# Substitutions in a nanobody against a Flavobacterium DUF7793 protein

The target is a DUF7793 domain-containing protein from Flavobacterium.

Target sequence: MIFYENELFILSISNSIVSLEFKSKTIINLSAAQNSVATRLQLQAKNIYPLFLDMRGVTDSDKAGRDYLAQYGFMLTKAVVIVVNPGVSSVITSFYLKRYTAEVPVKVFTEKLKAMEFLNTFI

Starting nanobody (both chains are numbered sequentially): QVQLQESGGGLVQPGGSLRLSCAASGSTVSGNFSGWYRQAPGKQREPVAISHPDGSTNYAEPVKGRFTISRDNAQNKVYLQMNSLKPEDTAVYYCWLLVIKPKDFSWGQGTQVTVSS

Predicted complex (target, then binder):
């Protein structure tokens, strides 16, 4: 198990899944997007994992952050699930995914357990 | 095929400085992700520093203010300037390059940094 935590997010690799959870009241600007991608890629090294992405803590974003995540956020992944609350995190996620060119399966959920069930089929 | 060759490691006293160098061939450092991670015996690998495609940088909290990542696009090299070294910085340091297109992740053989009195 690999574990990393900073002011913005918690990142872990366990059971062949990489999980990234943004903390409460996180703003996804360019710096935050870069930090999250940089940390995940370094911890994954060459390994490709299904990504569990919890966006429920995100309360705001700007265009630069969303574009960065759309371009690089899913590098080294087999599939992605994104967990959101209805409201701000859901809206932010929809804007970000409109910029994403689909290279891997991506699905959005409001329930963590269902998201994990889907993601486990990609191990 | 991308290859990375690291140098600059060694033994240094606490408070000292080292400069790690990483020469890349087979692809360019410019426009790609590059960086350094480290691993001490019995511990998980730990991020140190990253240079993003646009040249901006991020640092792990334990090294902020003490380490500086930089790159020389003309010589196709990545550097890690390490100042105010502490015993806790003792580890094997690995350079890495993630080429965006085609997507390819490569790392070097590692260079030992030992900080002890």
């Amino acid at each position: 198990m690999i574990f990393y935590e900073n002011e913005l997010f918690i990142l872990s690799i366990s059971n062949s899944i990489v999980s990234l959870e943004f903390k409460s009241k996180t703003i996804i600007n360019l710096s935050a997007a870069q930090n999250s991608v940089a940390t995940r890629l370094q911890l994954q090294a060459k390994n490709i994992y299904p990504l569990f992405l919890d966006m429920r803590g995100v309360t705001d974003s700007d265009k630069a952050g969303r574009d960065y995540l759309a371009q690089y956020g899913f590098m080294l992944t087999k599939a992605v699930v994104i967990v959101v609350n209805p409201g701000v995190s859901s809206v932010i996620t929809s804007f970000y995914l409109k910029r994403y060119t689909a290279e891997v399966p991506v699905k959005v959920f409001t329930e963590k357990l269902k998201a994990m069930e889907f993601l486990n089929t990609f191990i | 095929q991308v290859q990375l060759q690291e140098s600059g490691g060694g033994l240094v006293q606490p408070g000292g400085s080292l400069r790690l160098s990483c020469a890349a061939s087979g692809s360019t450092v410019s426009g790609n992700f590059s960086g350094w991670y480290r691993q001490a015996p019995g511990k998980q690998r730990e991020p140190v520093a990253i240079s993003h495609p646009d040249g901006s940088t991020n640092y792990a909290e334990p090294v902020k203010g003490r380490f500086t990542i930089s790159r020389d696009n003309a010589q196709n090299k990545v550097y890690l300037q390490m100042n105010s070294l502490k015993p806790e910085d003792t580890a094997v340091y690995y350079c890495w390059l993630l080429v965006i297109k085609p997507k390819d992740f490569s790392w070097g053989q590692g260079t030992q940094v030992t900080v002890s009195s």

Every structure and outcome here reflects how a computer model sees the interface, and none comes from an experiment.

Round 1. P53K/L98I changes two nanobody residues: P53 in CDR2, which rests against target Y72, and L98 in CDR3, which lies against target L41 and M75. The variant comes out behind in the prediction, so the starting design remains the parent sequence. The model cannot place it on the target with confidence. Lysine brings a flexible, charged chain to an aromatic contact, and isoleucine branches closer to the backbone than leucine. Either could spoil the fit, and this round cannot separate them.

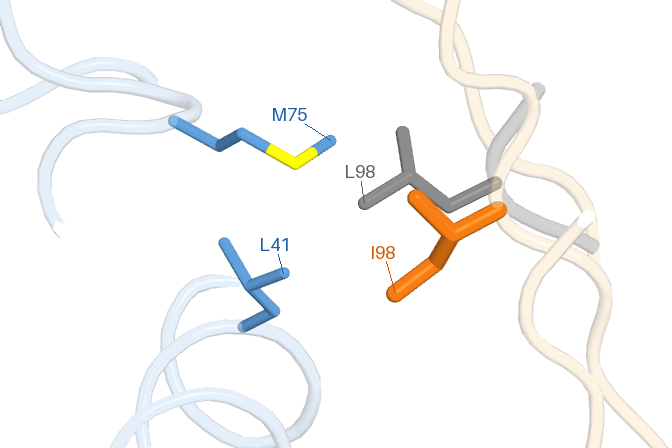
L98I is shown with target L41 and M75, with the old side chain in gray, the new one in orange and the target's residues in blue. Throughout, dashed lines are the polar contacts of just the one model drawn; a bond that most other predictions lack is treated as absent in the text.

Round 2. H52L replaces a CDR2 histidine that touches target Q34 and forms a hydrogen bond with target Y68. This variant is predicted to bind more weakly and is set aside. No reliable binding geometry emerges. A leucine side chain cannot form hydrogen bonds, and in this sequence it may offer too little to make up for the one with Y68.

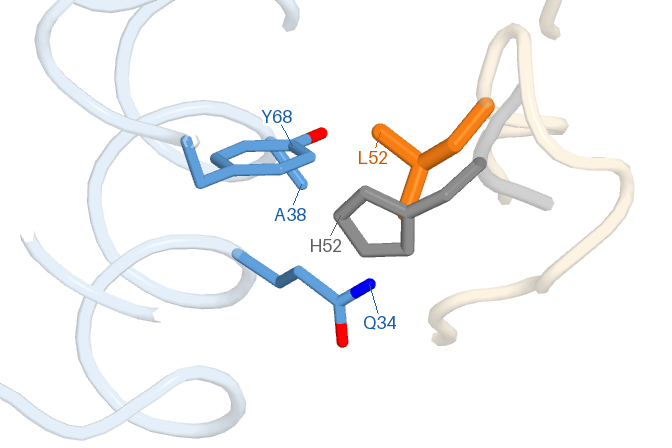
H52L is shown with target Q34, A38 and Y68.

Round 3. I50V removes one methyl group from a CDR2 residue that sits against target A38. The variant outperforms in silico and becomes the parent sequence. V50 keeps the contact with A38 and also meets target Q42. Since a shorter side chain gains a neighbor, the nanobody may be settling a little differently against this helix.

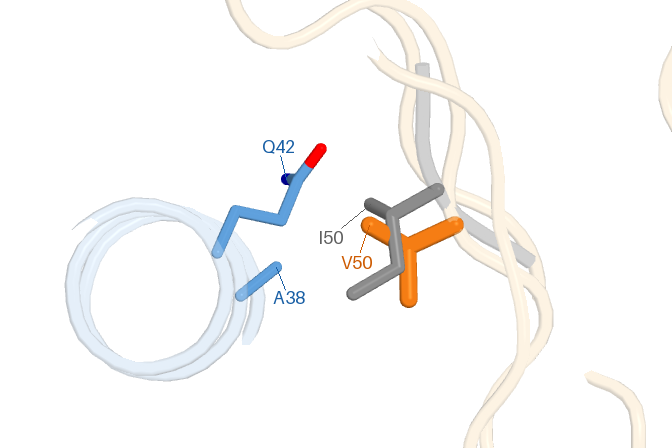
I50V is shown with target A38 and Q42.

Round 4. H52L is now tried alongside V50, again replacing the histidine that contacts target Q34 and bonds to target Y68. The result is expected to be a much weaker binder, and H52 stays. The model finds no dependable placement, so valine at position 50 does not appear to help the nanobody accommodate this leucine.

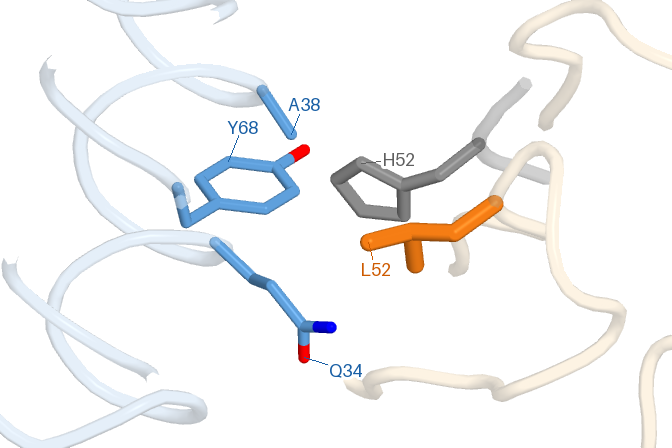
H52L is shown in the V50 nanobody, with target Q34, A38 and Y68.

Round 5. S56A/I100V removes a CDR2 hydroxyl that hydrogen-bonds to target Q34 and shortens a CDR3 side chain that touches target M75. The pair is more likely to bind, by the model, and both substitutions are carried forward. A56 only grazes Q34, while V100 now lies against target Y72. Nanobody H52 and N58 both gain contact with target A38. In the framework, R45 leaves target L43, W107 leaves target A45, and E61 is no longer near the like-charged target E7. A small shift of the whole nanobody could account for these changes, though neither substitution can be credited alone.

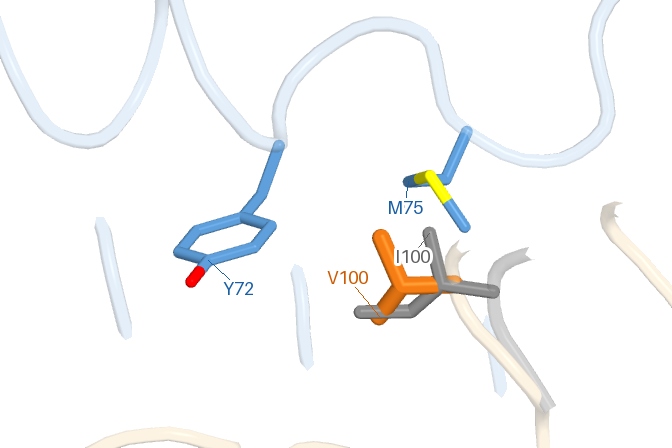
I100V is shown with target Y72 and M75.

Round 6. H52L/D54G/A56S alters three CDR2 positions. In the parent sequence, H52 touches target Q34 and A38 and bonds to target Y68, D54 skims Q34 and Y68, and A56 brushes Q34. The variant falls far behind in the prediction and is dropped. Its position on the target is too uncertain to read contacts from. Removing the histidine's hydrogen bond while adding a flexible glycine may leave this loop poorly anchored.

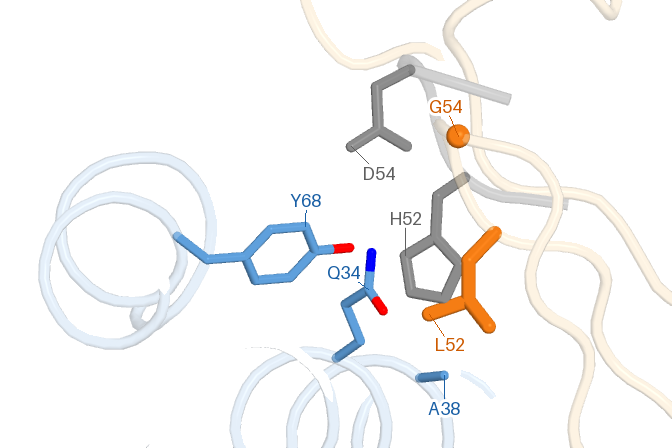
H52L and D54G are shown with target Q34, A38 and Y68.

Round 7. H52L/D54G makes the same changes to the histidine and aspartate beside target Q34 and Y68, but leaves A56 in place. This variant is also predicted to bind much more weakly, and the parent sequence is unchanged. Again the model settles on no clear arrangement. The serine in round 6 was therefore not needed for that large setback.

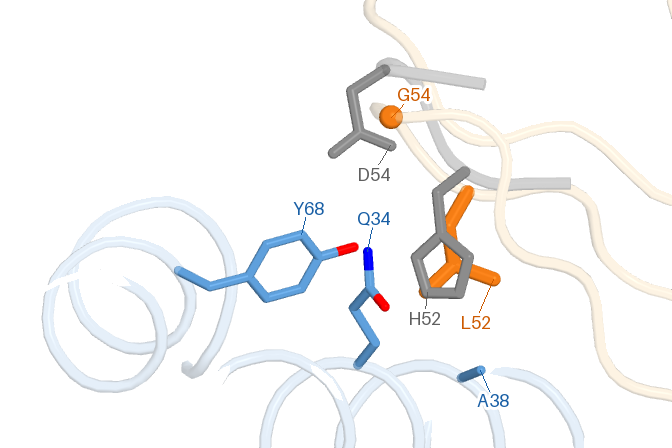
The H52L/D54G pair is shown with target Q34, A38 and Y68.

Round 8. L98R puts arginine in place of the CDR3 leucine that now nestles among target L41, M75 and L76. The variant is far less likely to bind, by the model, so L98 is retained. No trustworthy complex is predicted. All three target neighbors are hydrophobic, and a charged group among them would probably give up water without finding a partner to compensate.

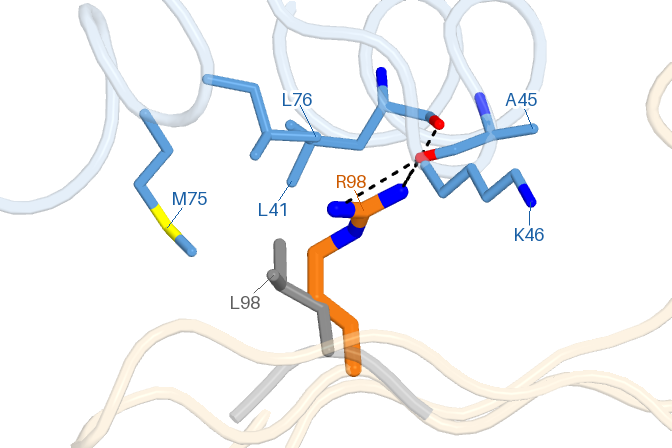
L98R is shown with target L41, A45, K46, M75 and L76.

Round 9. V50I restores the original isoleucine where the CDR2 valine touches target A38 and Q42. The variant comes out ahead in the prediction and takes over as the parent sequence. I50 meets the same two residues. Elsewhere, nanobody P47 loses contact with target L43, W96 loses contact with target Q42, and the backbone of V48 loses a hydrogen bond to Q42. These contacts do not explain the gain. Together with round 3, the result suggests that the preferred size at position 50 depends on the rest of the sequence, which has since acquired A56 and V100.

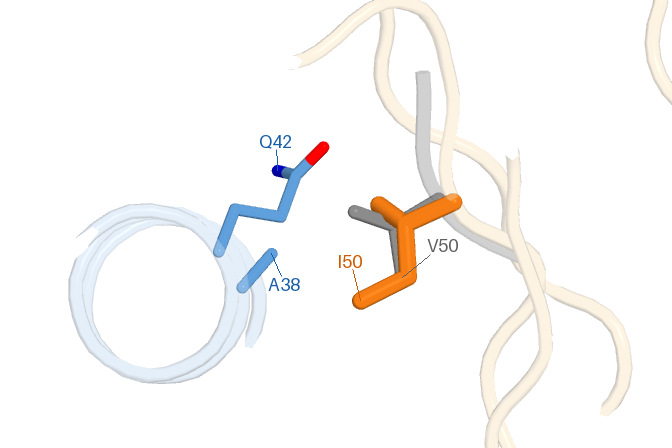
V50I is shown with target A38 and Q42.

Round 10. H52L/N58F/V99A combines three substitutions. Nanobody H52 touches target Q34 and A38 and bonds to target Y68, N58 touches A38, and V99 in CDR3 only brushes target M75. The combination is predicted to bind more tightly, and all three are kept. L52 holds on to Q34 and A38 without the Y68 bond, while F58 spreads across target Q34, N35 and A38. A99 remains marginal, and nanobody F33 gains contact with M75. Leucine and phenylalanine plausibly form a shared nonpolar surface over the helix, where the small A38 leaves room for them. No single substitution is isolated, but the histidine's hydrogen bond is evidently dispensable in this setting.

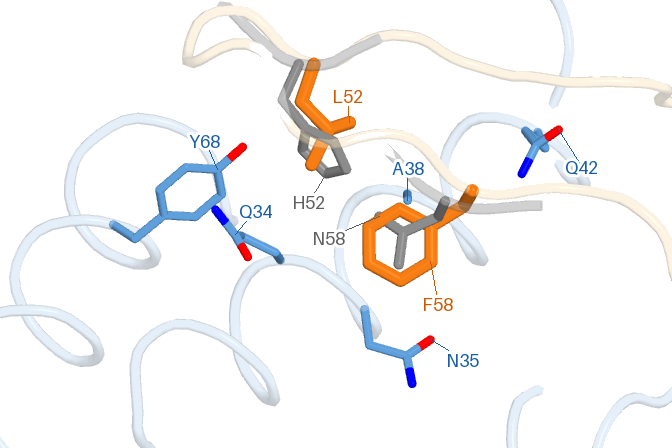
H52L and N58F are shown with target Q34, N35, A38, Q42 and Y68.

Round 11. D54G/F58N/A99V removes the nanobody aspartate that now hydrogen-bonds to target Q34, along with the ring covering target Q34, N35 and A38. It also returns valine to the edge of target M75. The variant underperforms in silico and is not kept. G54 makes no lasting contact, N58 touches A38 and bonds to target T39, and V99 still just skims M75. Nanobody Y37 loses its packing against target Q42, and R45 comes near the like-charged target K46. The new hydrogen bond may be a poor trade for the ring's coverage and the aspartate's bond. This variant differs from that of round 7 only in having I50, yet it has a defined placement, hinting that position 50 affects how well the other changes are tolerated.

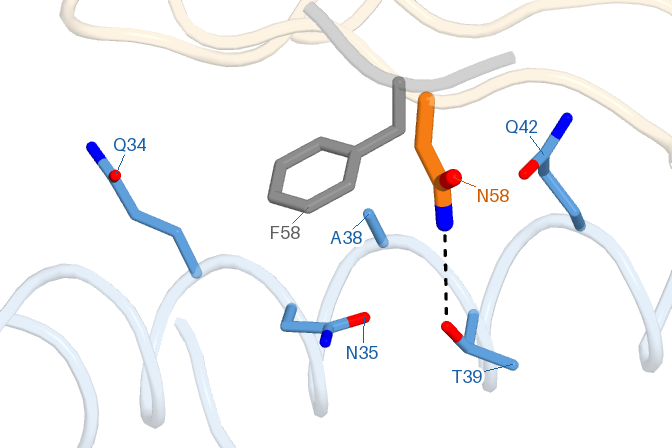
F58N is shown with target Q34, N35, A38, T39 and Q42.

Round 12. P102T replaces a CDR3 proline that has no consistent contact with the target. The variant is expected to be a stronger binder and becomes the parent sequence. T102 makes no regular contact either, so the interface offers no direct explanation. Releasing proline's backbone constraint might help the loop position its other residues, such as the adjacent K103.

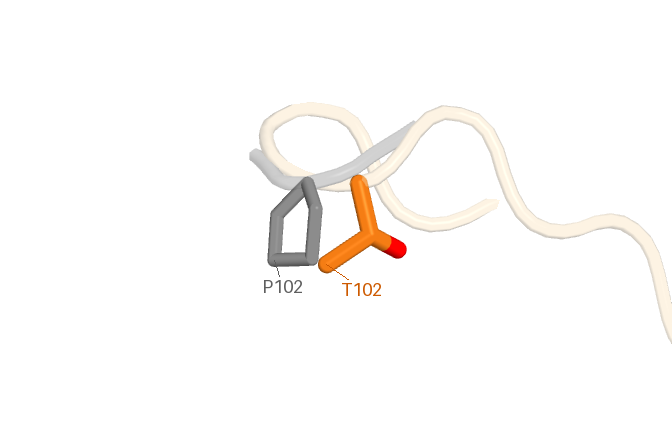
P102T is shown, with no target residue near enough to be drawn.

Round 13. F33T exchanges the CDR1 phenylalanine, which lies against target V37, L41, Y72 and M75, for a small polar residue. The variant underperforms by a wide margin in silico, and F33 stays. The model can no longer dock the nanobody convincingly. Threonine is probably too short to span this hydrophobic patch, which points to the ring as a central anchor.

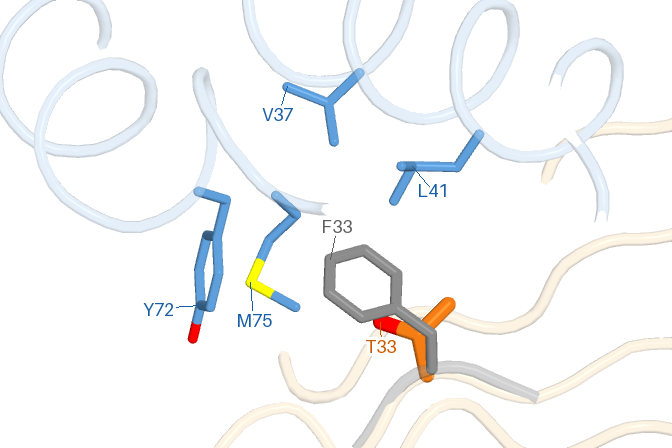
F33T is overlaid on the parent sequence's pose, with target V37, L41, Y72 and M75.

Round 14. D54S/L98F/F105M changes the nanobody aspartate bonded to target Q34, the leucine among target L41, M75 and L76, and a CDR3 phenylalanine resting on target A45 and K46. The variant is predicted to bind far more weakly and is discarded. Its placement is unresolved. Phenylalanine may crowd the space that leucine fills, methionine lacks the flat face of F105, and serine may not reach Q34. Any or all of these could contribute.

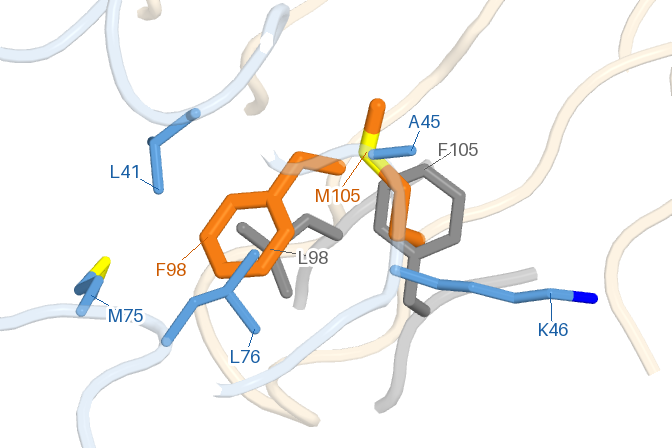
L98F and F105M are shown with target L41, A45, K46, M75 and L76.

Round 15. F58T/A99V replaces the nanobody ring over target Q34, N35 and A38 and enlarges the alanine at the fringe of target M75. The pair comes out far behind in the prediction, leaving the parent sequence as it is. T58 scarcely reaches A38, and V99 has no persistent contact. Nanobody F33 loses target V37 and M75, and Y37 loses its hydrogen bond to the backbone of target Q42. Framework R45 and P47 pick up target L43, and W96 picks up Q42. Without the ring, the nanobody may tilt away from the hydrophobic patch, although A99V accompanies its removal both here and in round 11 and could share the responsibility.

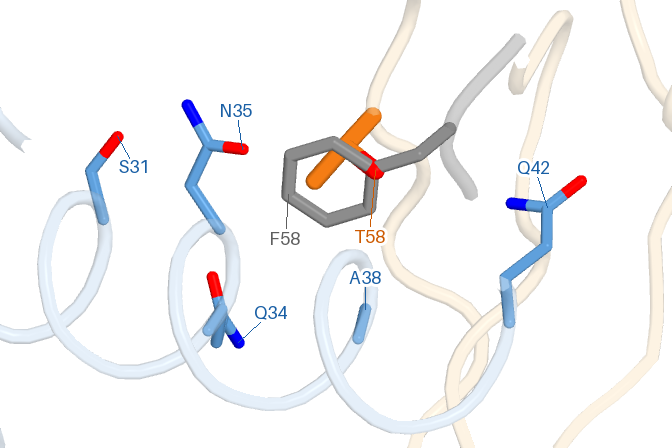
F58T is shown with target S31, Q34, N35, A38 and Q42.

Round 16. A56L enlarges the CDR2 alanine that lightly touches target Q34. The variant is less likely to bind, by the model, so A56 is kept. L56 makes fuller contact with Q34, but nanobody F33 loses target M75. Extra bulk at this polar edge may nudge the nanobody out of a more useful hydrophobic contact.

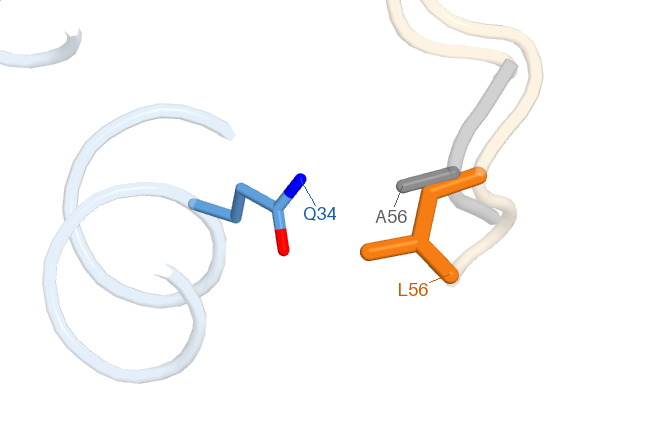
A56L is shown with target Q34.

The best design overall is the one from round 12, which carries H52L/S56A/N58F/V99A/I100V/P102T, with position 50 back at isoleucine. It is predicted to bind far more tightly than the starting nanobody, and the model is confident about its interface.

Final sequence: QVQLQESGGGLVQPGGSLRLSCAASGSTVSGNFSGWYRQAPGKQREPVAISLPDGATFYAEPVKGRFTISRDNAQNKVYLQMNSLKPEDTAVYYCWLLAVKTKDFSWGQGTQVTVSS

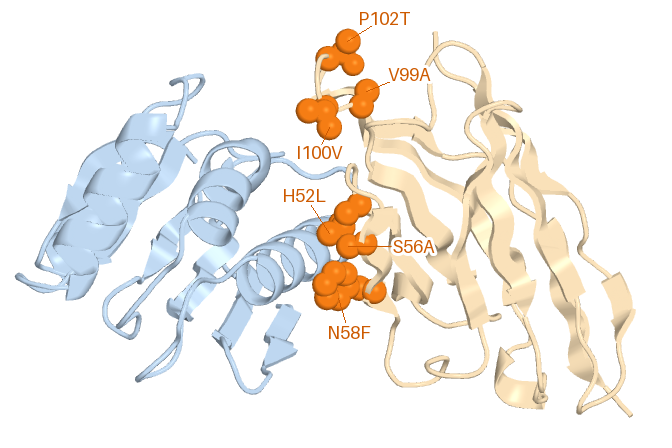
The final complex is shown with the target in pale blue, the nanobody in pale orange and the side chains that differ from the start as orange spheres.

The predictions favor a binder that covers the target's hydrophobic patch with well-fitted nonpolar side chains. Nanobody F33 supplies an aromatic ring against target V37, L41, Y72 and M75, and L98 fits among target L41, M75 and L76. Single substitutions support both choices. Nanobody P53 and V100 add compact contacts with target Y72.

Along the target helix bearing Q34, N35, A38 and Q42, the model prefers nanobody I50, L52 and F58 together, with a small residue at position 56. Leucine at 52 is favored only in combination, so it should not be transplanted alone. Away from the main contacts, threonine is preferred to proline at nanobody position 102.

Around this core, nanobody D54 hydrogen-bonds to target Q34, Y37 bonds to the backbone of target Q42, K103 forms a salt bridge with target E103, and F105 rests on target A45 and K46. None of these is tested alone, so their individual worth is uncertain. The predictions argue against a small polar residue at nanobody position 33, a positive charge at 98, added bulk at 56 and, less cleanly, giving up the ring at 58.